# An antibody Fv against the helical face of a RelE/ParE toxin

A glutamate stood out on one helix of the target, a type II toxin-antitoxin system RelE/ParE family toxin from Caulobacteraceae. In the starting model, both chains of an antibody Fv reached this acidic side chain. All structures and outcomes here were computed, and experiments might show different effects on binding.

Target sequence: MRRLDITARARRDTAAALRDSLRNFGPVAVDRYILLIEQAYADLCADPERPGARPDPEISPDLRLYPLRLSRMRVPPEDRVGRPRHIVAFRFDGATVRIVRLLHDGMDLPRRLG

Starting Fv: VH: EVQLVESGGGLVQPGGSLRLSCAASGFKFKLSHMSWVRQAPGKGLEWVSVINSRRTTNYADSVKGRFTISRHNSKNTLYLQMNSLRAEDTAVYYCARISFSERVWGQGTTVTVSS VL: DIVMTQSPSFLSASVGDRVTITCRASQGIDDALAWYQQKPGKAPKLLIYAADYLSSGVPSRFSGSGSGTEFTLTISSLQPEDFATYYCQQDDIFSISTFGQGTKLEIK

Computed backbone of the complex, before any changes:
Amino acid sequence: MRRLDITARARRDTAAALRDSLRNFGPVAVDRYILLIEQAYADLCADPERPGARPDPEISPDLRLYPLRLSRMRVPPEDRVGRPRHIVAFRFDGATVRIVRLLHDGMDLPRRLG
Amino acid sequence: EVQLVESGGGLVQPGGSLRLSCAASGFKFKLSHMSWVRQAPGKGLEWVSVINSRRTTNYADSVKGRFTISRHNSKNTLYLQMNSLRAEDTAVYYCARISFSERVWGQGTTVTVSS
Amino acid sequence: DIVMTQSPSFLSASVGDRVTITCRASQGIDDALAWYQQKPGKAPKLLIYAADYLSSGVPSRFSGSGSGTEFTLTISSLQPEDFATYYCQQDDIFSISTFGQGTKLEIK
């Protein structure tokens, strides 16, 4: 199991997503979204090449995208997020999974890369 | 309704060990981030450790390698194993539930490290 | 590690005064900042989370502001029950959590 490293940019993205969830759906929804995010990070640390963790060759050969919805069914049904809209952008090596961004699927994913 | 009750504090000699417990009720413990925070007599708050719902942990540098946070989800109990205790570990230790919009603290348990 | 620095360390004020306490982060923390009130012999009480959201049951005379590296807690009209020690905390639920050193607010 690889170590998890979350970048400052990914932390800012996550705070924005949680603020939106709180505003729109209340604190129980926020708790469920946190659980989903943590499940997704655990799933990537166990297998960063799991189905749906796709490279994006137009961005970078070592950057992968993973929709949160693909970890949704690994959460007990009573605690699930209904329509999770965020995508994890990450890198990994033999020791570490590095979370780079948490992006809304309605964003222009093509490119805000530096 | 949310309650956190710490126990296991006491007097211990330098170099000794102590295990703190925190009994939790009124929320889904298994889904929660849990934390220990301490306060030395007359001093400010110092974060000690955190454990998330996936048992990922982190520690303050001052306790890393000596303290271990853990959880028993079926017992709704958080633990802090404290080894190689030093005089500067003397404090009231608070158990806290951490969520995005909520922070609930217990009343604390006192640890005194003295010869 | 992020260092949180509060100013002032001590503040003396009268009932009815407007009081401002500041907190500075050693690096950007966006809005991941909480404010706590602590009275002697009691556990801390959350006042403000996410820099400017008032916690449930906290009087509206308390407010928070700021983002990035600089944050303020304001009490618009000081009441007798507001004499306490105030702490800021870098409060990102996915990372290390650190407190400022505290600000003791005393009656003049």
């Amino acid at each position: 199991m690889r170590r998890l490293d979350i970048t400052a940019r990914a932390r800012r993205d996550t705070a924005a997503a949680l603020r939106d969830s709180l505003r729109n759906f209340g604190p129980v929804a926020v708790d469920r979204y946190i659980l989903l995010i943590e499940q997704a990070y655990a799933d990537l640390c166990a297998d960063p090449e799991r189905p749906g963790a796709r490279p994006d060759p137009e961005i970078s050969p070592d950057l992968r995208l993973y929709p949160l919805r693909l970890s949704r069914m690994r959460v007990p049904p009573e605690d699930r997020v209904g329509r999770p809209r965020h995508i994890v952008a990450f890198r990994f090596d033999g020791a570490t999974v590095r979370i780079v961004r948490l992006l809304h699927d309605g964003m222009d994913l093509p490119r805000r890369l530096g | 309704e949310v309650q956190l009750v710490e126990s296991g504090g006491g007097l211990v000699q330098p170099g000794g060990s102590l295990r703190l417990s925190c009994a939790a009720s009124g929320f889904k413990f298994k889904l929660s981030h849990m934390s220990w925070v301490r306060q030395a007599p007359g001093k400010g708050l110092e974060w000690v450790s955190v454990i998330n719902s996936r048992r990922t942990t982190n520690y303050a540098d001052s306790v890393k390698g000596r303290f271990t946070i853990s959880r028993h989800n079926s017992k709704n109990t958080l633990y802090l194993q404290m080894n190689s205790l030093r005089a500067e570990d003397t404090a009231v230790y608070y158990c806290a539930r951490i969520s995005f919009s909520e922070r609930v603290w217990g009343q604390g348990t006192t640890v005194t490290v003295s010869s | 590690d992020i260092v949180m620095t509060q100013s002032p360390s001590f503040l003396s004020a009268s009932v009815g005064d407007r009081v401002t306490i500041t907190c500075r982060a050693s690096q950007g923390i966006d809005d991941a900042l909480a404010w706590y009130q602590q009275k002697p012999g009691k556990a801390p009480k959350l006042l403000i989370y996410a820099a400017d959201y008032l916690s449930s049951g906290v009087p509206s005379r308390f407010s928070g502001s700021g983002s990035g590296t600089e944050f303020t807690l304001t009490i618009s009209s000081l009441q007798p029950e507001d004499f306490a020690t105030y702490y800021c905390q870098q409060d990102d639920i996915f990372s290390i959590s650190t407190f400022g050193q505290g600000t003791k607010l005393e009656i003049k």

Residues were numbered sequentially along each chain, without an antibody numbering scheme. The glutamate, target Glu38, took hydrogen bonds from heavy-chain His33 and Ser53, with light-chain Phe94 resting against it. Heavy-chain Phe100 covered a largely nonpolar patch around target Leu22 and Val30. Each mutant was compared with the parent sequence, meaning the best design up to that point.

## Heavy-chain loops at target Asp31 and Glu38

Heavy-chain p.Ser99Asp changed a CDR-H3 serine that only grazed target Asp31. The mutant showed a large loss of predicted affinity. It could not be placed reliably on the target, so its contacts were unknown, but repulsion between the new carboxylate and target Asp31 was a plausible cause.

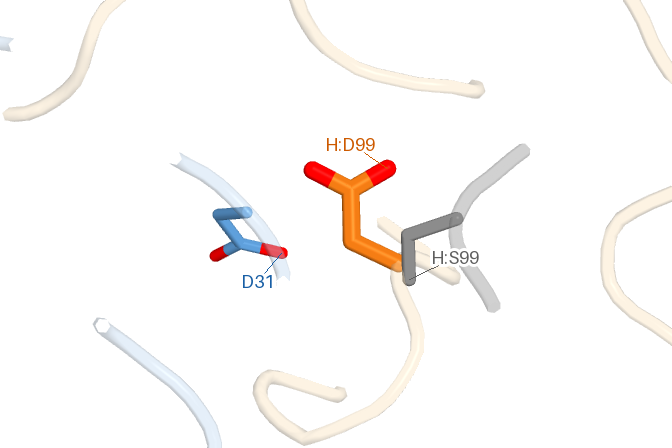
Heavy-chain p.Ser99Asp beside target Asp31, with the old side chain in gray, the new one in orange and target residues in blue. Here and below, any dashes link polar atoms that lie close in one sampled model; a bond that most other predictions lack is treated as absent in the text.

Heavy-chain p.His33Arg replaced the CDR-H1 histidine that lay against target Glu38 and hydrogen-bonded to it. With this mutation, the Fv was predicted to bind far more avidly. Arg33 formed a salt bridge with Glu38, suggesting that a full positive charge suited the carboxylate better than a mostly neutral ring. Heavy-chain Phe100 also gave up target Arg19 while gaining contact with target Ile34 and a backbone hydrogen bond to target Asp31. This mutant became the parent sequence.

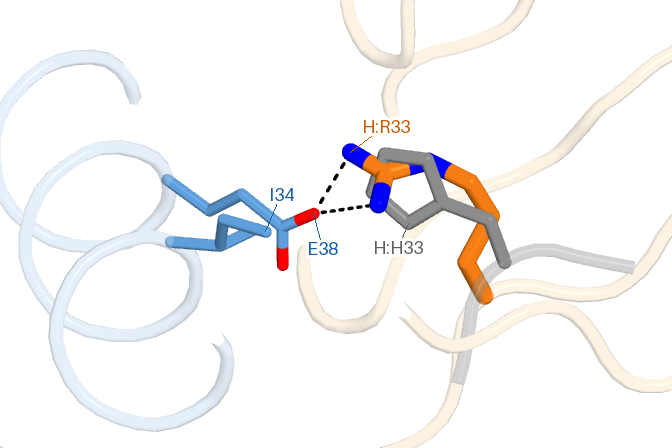
Heavy-chain p.His33Arg with target Ile34 and Glu38.

Heavy-chain p.Phe100Val shrank the CDR-H3 residue that now touched target Leu22, Val30 and Ile34 and made that backbone bond. With valine in place, modelled binding was about the same as for the parent sequence. Val100 sat against target Val30 and Asp31 and kept the backbone bond, which may explain why the ring was dispensable. Phenylalanine was retained.

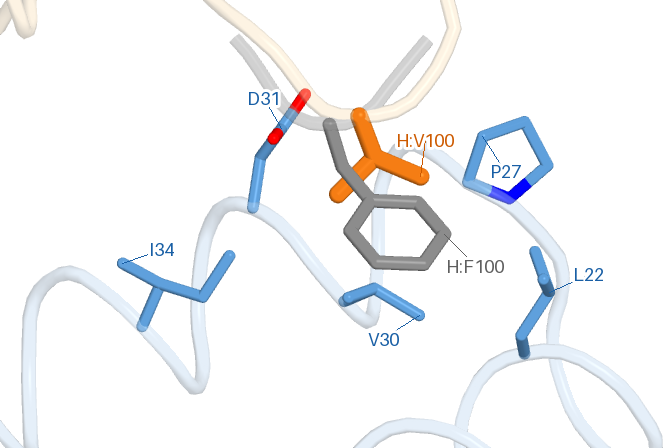
Heavy-chain p.Phe100Val among target Leu22, Pro27, Val30, Asp31 and Ile34.

## CDR-L2 at target Leu22

Light-chain p.Tyr53Ala removed an aromatic ring that rested on target Leu22. What it produced was weaker predicted binding. Alanine scarcely reached the leucine, so the mutation probably cost useful nonpolar packing.

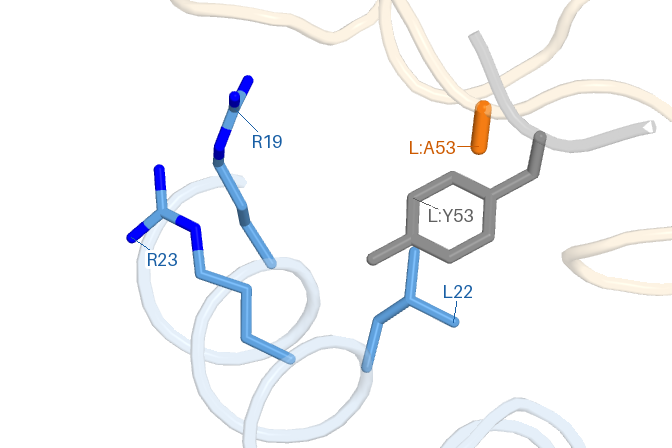
Light-chain p.Tyr53Ala with target Arg19, Leu22 and Arg23.

Light-chain p.Tyr53Ser exchanged the same ring on target Leu22 for a small polar side chain. The prediction marked this mutant as a worse binder. Serine only brushed target Arg19, and its hydroxyl apparently could not stand in for the ring. On the heavy chain, Phe100 lost target Leu22 and Arg54 lost target Ala42. Heavy-chain Lys28 left its salt bridge with target Asp79 and approached the like charge of target Arg32, while heavy-chain Lys30 paired with target Glu78 and Asp79. The cost may therefore have been spread across the interface.

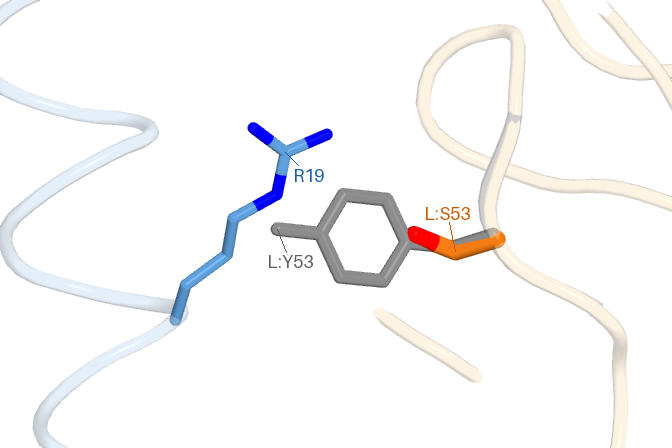
Light-chain p.Tyr53Ser near target Arg19, with the old binder overlaid on the new pose.

Light-chain p.Tyr53Val put a branched nonpolar residue where the tyrosine met target Leu22. In the model, it seemed to hurt binding. Valine made only glancing contact with target Arg19. Together, the alanine, serine and valine mutants suggested that this position needed enough reach to cover Leu22, and the parent sequence kept its tyrosine.

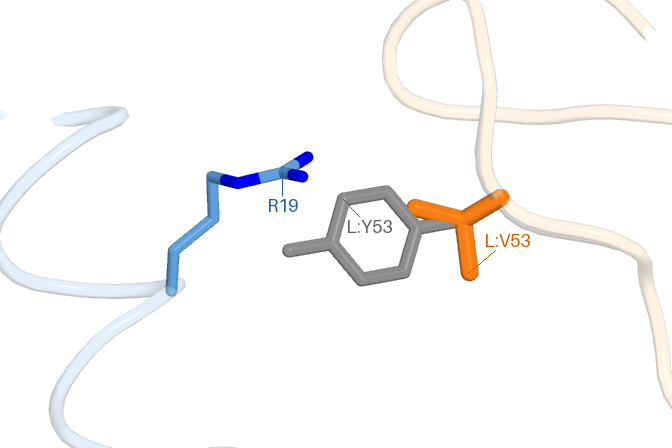
Light-chain p.Tyr53Val near target Arg19, with the old binder superposed on the new pose.

## Heavy-chain serines at target Glu38 and Pro27

Heavy-chain p.Ser53Asp altered the CDR-H2 serine that hydrogen-bonded to target Glu38. Predicted affinity fell steeply. No dependable pose emerged, so the explanation rested on chemistry: a hydrogen-bond donor had become a negative charge next to another negative charge, and the two probably repelled. The serine stayed.

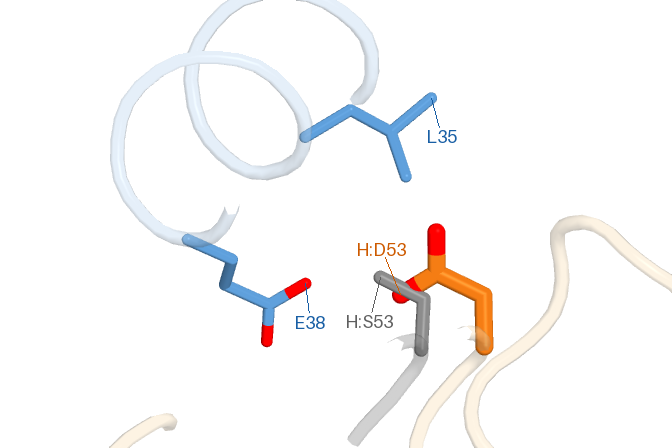
Heavy-chain p.Ser53Asp with target Leu35 and Glu38.

Heavy-chain p.Ser101Asn enlarged a CDR-H3 residue that sat against target Pro27. With this mutation, the Fv was expected to bind less avidly. The pose shifted and Asn101 met target Leu22, while heavy-chain Phe100 lost both that leucine and its backbone bond to target Asp31. Heavy-chain Arg54 left target Ala42, heavy-chain Lys28 neared target Arg32, and heavy-chain Lys30 gained salt bridges to target Glu78 and Asp79. The amide may have been too large for the space beside the proline, and it was not carried forward.

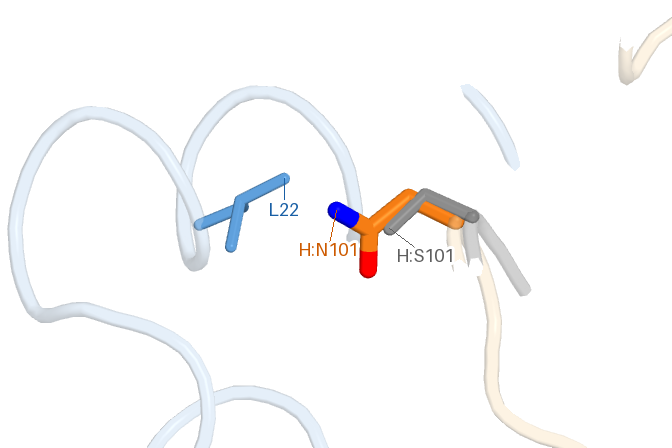
Heavy-chain p.Ser101Asn near target Leu22, with the old binder overlaid on the new pose.

## CDR-H2 near the target's amino terminus

Heavy-chain p.Thr56Phe replaced a threonine in faint contact with target Leu4. With phenylalanine in place, computed binding was far stronger than for the parent sequence. The ring lay against target Met1, Leu4, Ala42 and Cys45, spanning a strand and a helix. It probably buried a nonpolar surface that threonine was too short to cover. The mutation joined heavy-chain p.His33Arg in the parent sequence.

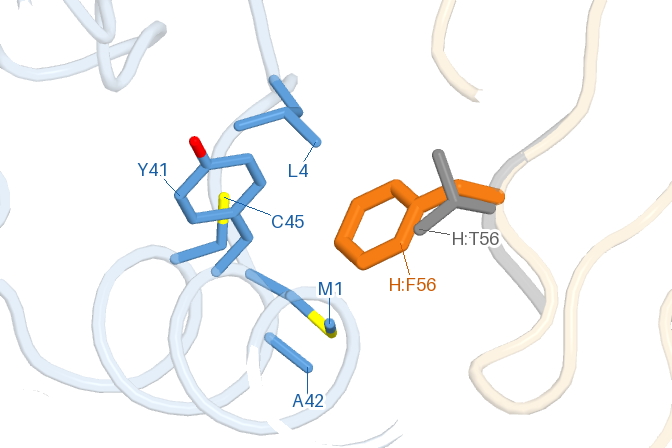
Heavy-chain p.Thr56Phe among target Met1, Leu4, Tyr41, Ala42 and Cys45.

## Along the helices bearing target Arg11 and Glu38

Light-chain p.Ser95Tyr changed a CDR-L3 serine that just reached target Arg11. The result was essentially unaltered predicted binding. Tyrosine did settle against Arg11, but light-chain Phe94 lost its contact with target Glu38. Packing against a flexible, charged side chain may have been worth little, and the serine was kept.

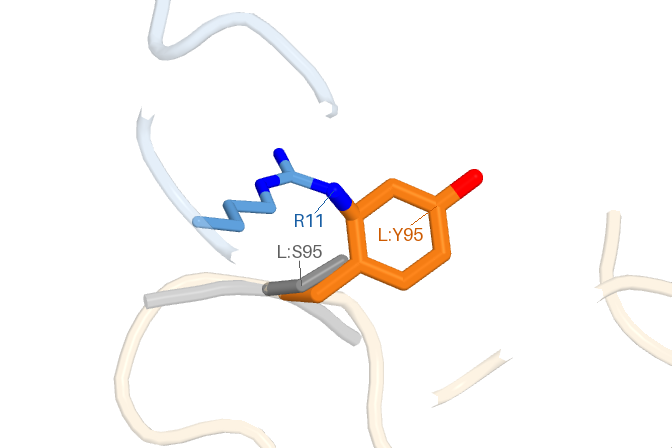
Light-chain p.Ser95Tyr beside target Arg11.

Light-chain p.Ala50Phe added a ring to a CDR-L2 residue that skimmed target Leu22. The prediction marked it as probably neutral. Phe50 covered target Leu18, Arg19 and Leu22, while heavy-chain Phe100 traded target Leu22 for Pro27. Target Glu38 also gained packing from heavy-chain Arg33 and a backbone hydrogen bond with heavy-chain Ser53. One ring may simply have displaced another on the leucine, although the contacts did not fully explain the lack of gain. The parent sequence was unchanged.

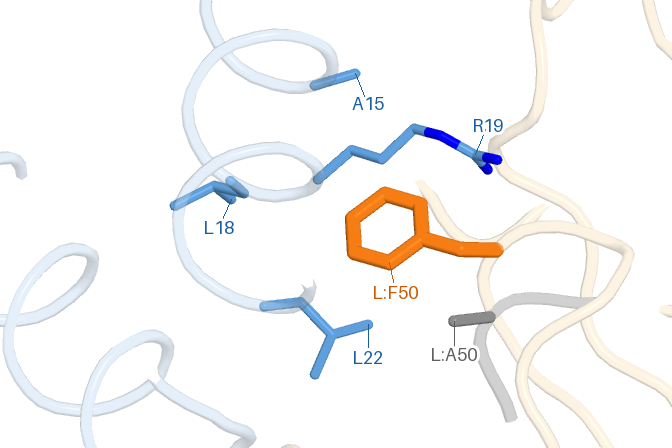
Light-chain p.Ala50Phe with target Ala15, Leu18, Arg19 and Leu22.

Heavy-chain p.Arg33Thr replaced the arginine that formed a salt bridge with target Glu38. The mutation appeared to hurt modelled binding. Threonine still hydrogen-bonded to Glu38, but like the original histidine it seemed a poorer partner than a cation. Elsewhere, light-chain Ala50 gained a backbone hydrogen bond to target Arg19, and heavy-chain Arg54 lost contact with target Gln39. Arg33 was retained.

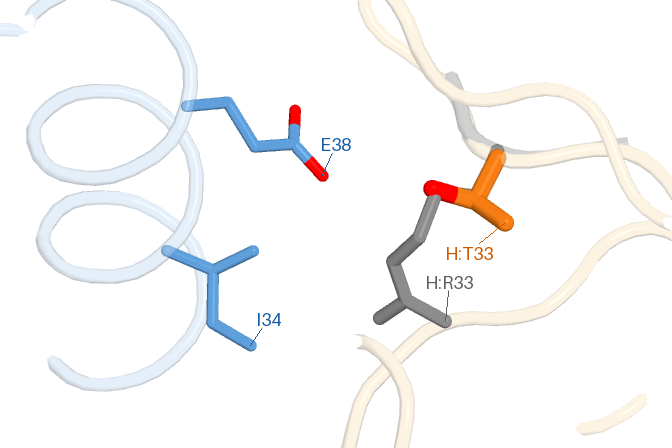
Heavy-chain p.Arg33Thr with target Ile34 and Glu38.

Light-chain p.Ser95His put an imidazole where serine lightly touched target Arg11. Predicted affinity stayed level with that of the parent sequence. Histidine leaned on Arg11 as tyrosine had, supporting the inference that extra contact there added little. The mutation was not adopted.

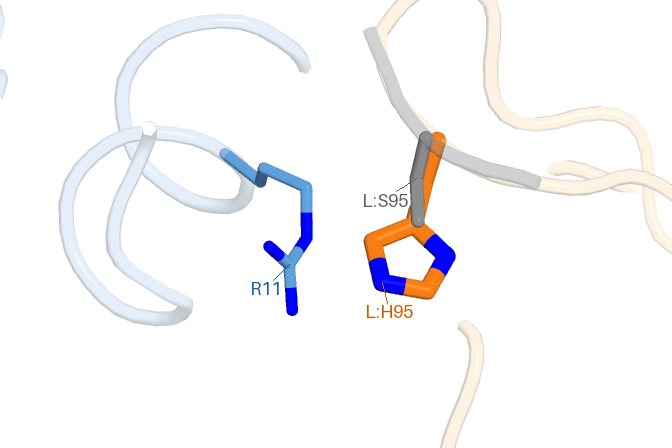
Light-chain p.Ser95His beside target Arg11.

## CDR-H1 and CDR-H2 around target Glu38 and Gln39

Heavy-chain p.Arg54Asn shortened a CDR-H2 side chain that lay across target Glu38, Gln39 and Ala42. With asparagine, the Fv was expected to bind much as before. Only the Ala42 contact remained, which implied that arginine's charge and extra packing brought little net benefit here. The parent sequence stayed as it was.

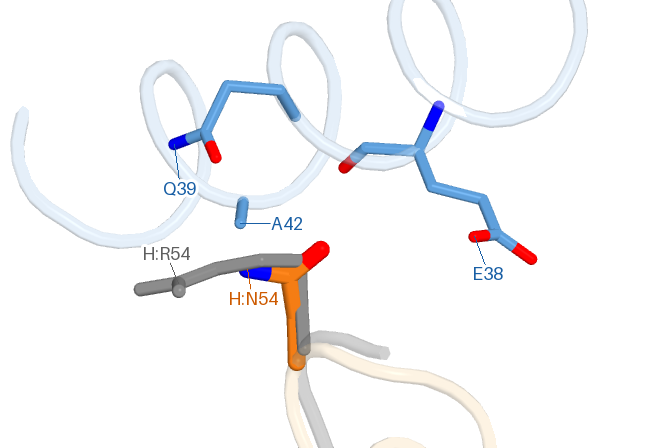
Heavy-chain p.Arg54Asn with target Glu38, Gln39 and Ala42.

Heavy-chain p.Arg54Gln put a longer amide in place of the same arginine over target Glu38, Gln39 and Ala42. What this produced was tighter predicted binding. Glutamine preserved those contacts and added a hydrogen bond to Gln39, although heavy-chain Phe56 lost target Met1. Being one methylene longer than asparagine probably let it reach its partner. This mutant became the parent sequence.

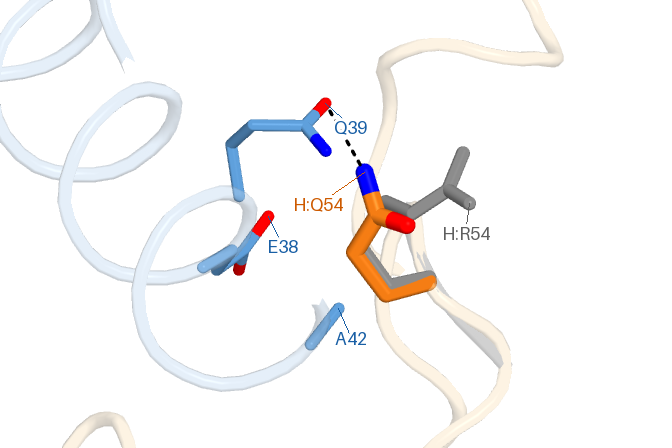
Heavy-chain p.Arg54Gln with target Glu38, Gln39 and Ala42.

Heavy-chain p.Arg33Tyr changed an arginine that, in the model of the updated parent sequence, only grazed target Ile34 and Glu38. With tyrosine in place, computed binding was far weaker. The ring hardly touched Glu38, and light-chain Phe94 lost its packing against target Glu38 and Tyr41, though heavy-chain Phe56 regained target Met1. Besides removing a charge, the rigid ring may have disturbed the neighbouring light-chain contacts. It was not kept.

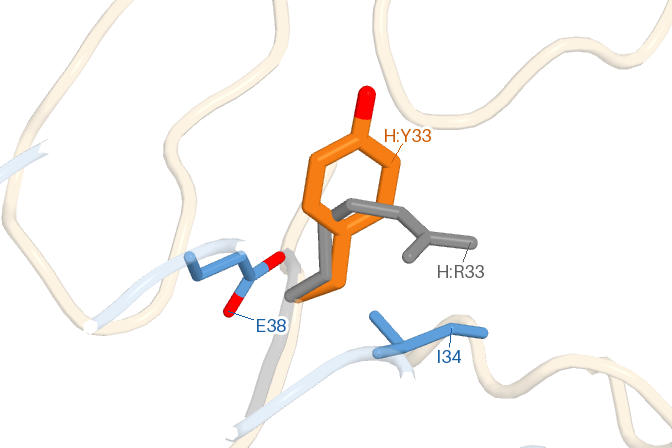
Heavy-chain p.Arg33Tyr with target Ile34 and Glu38.

Heavy-chain p.Gln54Leu substituted a nonpolar residue for the glutamine that touched target Glu38 and Ala42 and hydrogen-bonded to target Gln39. The prediction marked this mutant as a poorer binder. Leucine kept Glu38 and Ala42 but lost Gln39, and heavy-chain Leu31 came away from target Leu35. This fitted the idea that glutamine's advantage lay in its hydrogen bond, and glutamine stayed.

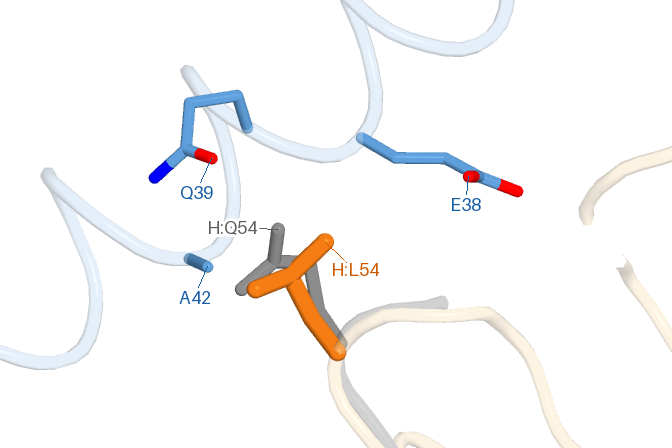
Heavy-chain p.Gln54Leu with target Glu38, Gln39 and Ala42.

Heavy-chain p.Arg33Ala trimmed the arginine, with its light touch on target Ile34 and Glu38, to a methyl group. In the model, this seemed to hurt binding. Alanine made no consistent contact with the target. Losing such faint contacts hardly explained the result, but longer-range attraction between arginine and Glu38 would fit every substitution tried here. The arginine remained.

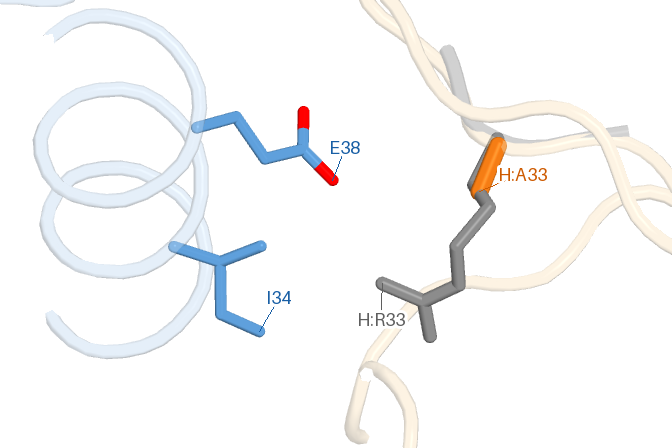
Heavy-chain p.Arg33Ala with target Ile34 and Glu38.

## The whole interface

The best design carried heavy-chain p.His33Arg/p.Arg54Gln/p.Thr56Phe with an unchanged light chain. It was predicted to bind far better than the starting Fv, and its interface was modelled with confidence.

Final Fv: VH: EVQLVESGGGLVQPGGSLRLSCAASGFKFKLSRMSWVRQAPGKGLEWVSVINSQRFTNYADSVKGRFTISRHNSKNTLYLQMNSLRAEDTAVYYCARISFSERVWGQGTTVTVSS VL: DIVMTQSPSFLSASVGDRVTITCRASQGIDDALAWYQQKPGKAPKLLIYAADYLSSGVPSRFSGSGSGTEFTLTISSLQPEDFATYYCQQDDIFSISTFGQGTKLEIK

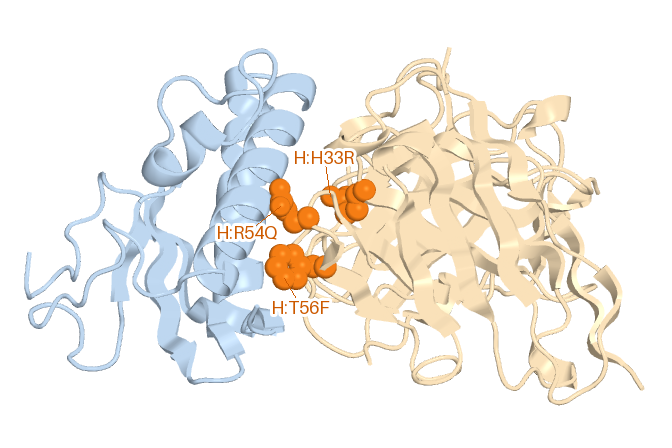
The final complex, with the target in pale blue, the binder in pale orange and the side chains that differ from the start as orange spheres.

The predictions favored a positive charge and hydrogen-bond donors around target Glu38 and Gln39. On the heavy chain, that meant serine at 53, glutamine at 54 and arginine at 33, although the arginine's salt bridge was absent from the final model. They also favored aromatic side chains long enough to reach nonpolar surface: heavy-chain Phe56 over target Leu4, Tyr41, Ala42 and Cys45, and light-chain Tyr53 on target Leu22.

Heavy-chain position 100 accepted phenylalanine or valine with its backbone bond intact, and added rings at light-chain 50 or 95 brought no predicted gain. The final model also included packing by light-chain Ile93 and Phe94, and salt bridges from heavy-chain Lys28 to target Glu78 and Asp79, light-chain Asp31 to target Arg19, and light-chain Asp92 to target Arg11. Those positions were never mutated, so their preferences remained unknown.

The predictions most strongly disfavored aspartate at heavy-chain 53 or 99, next to the target's own acids, and tyrosine at heavy-chain 33. They also weighed against small neutral residues at heavy-chain 33, leucine in place of glutamine at heavy-chain 54, asparagine in place of the compact serine at heavy-chain 101, and short side chains at light-chain 53.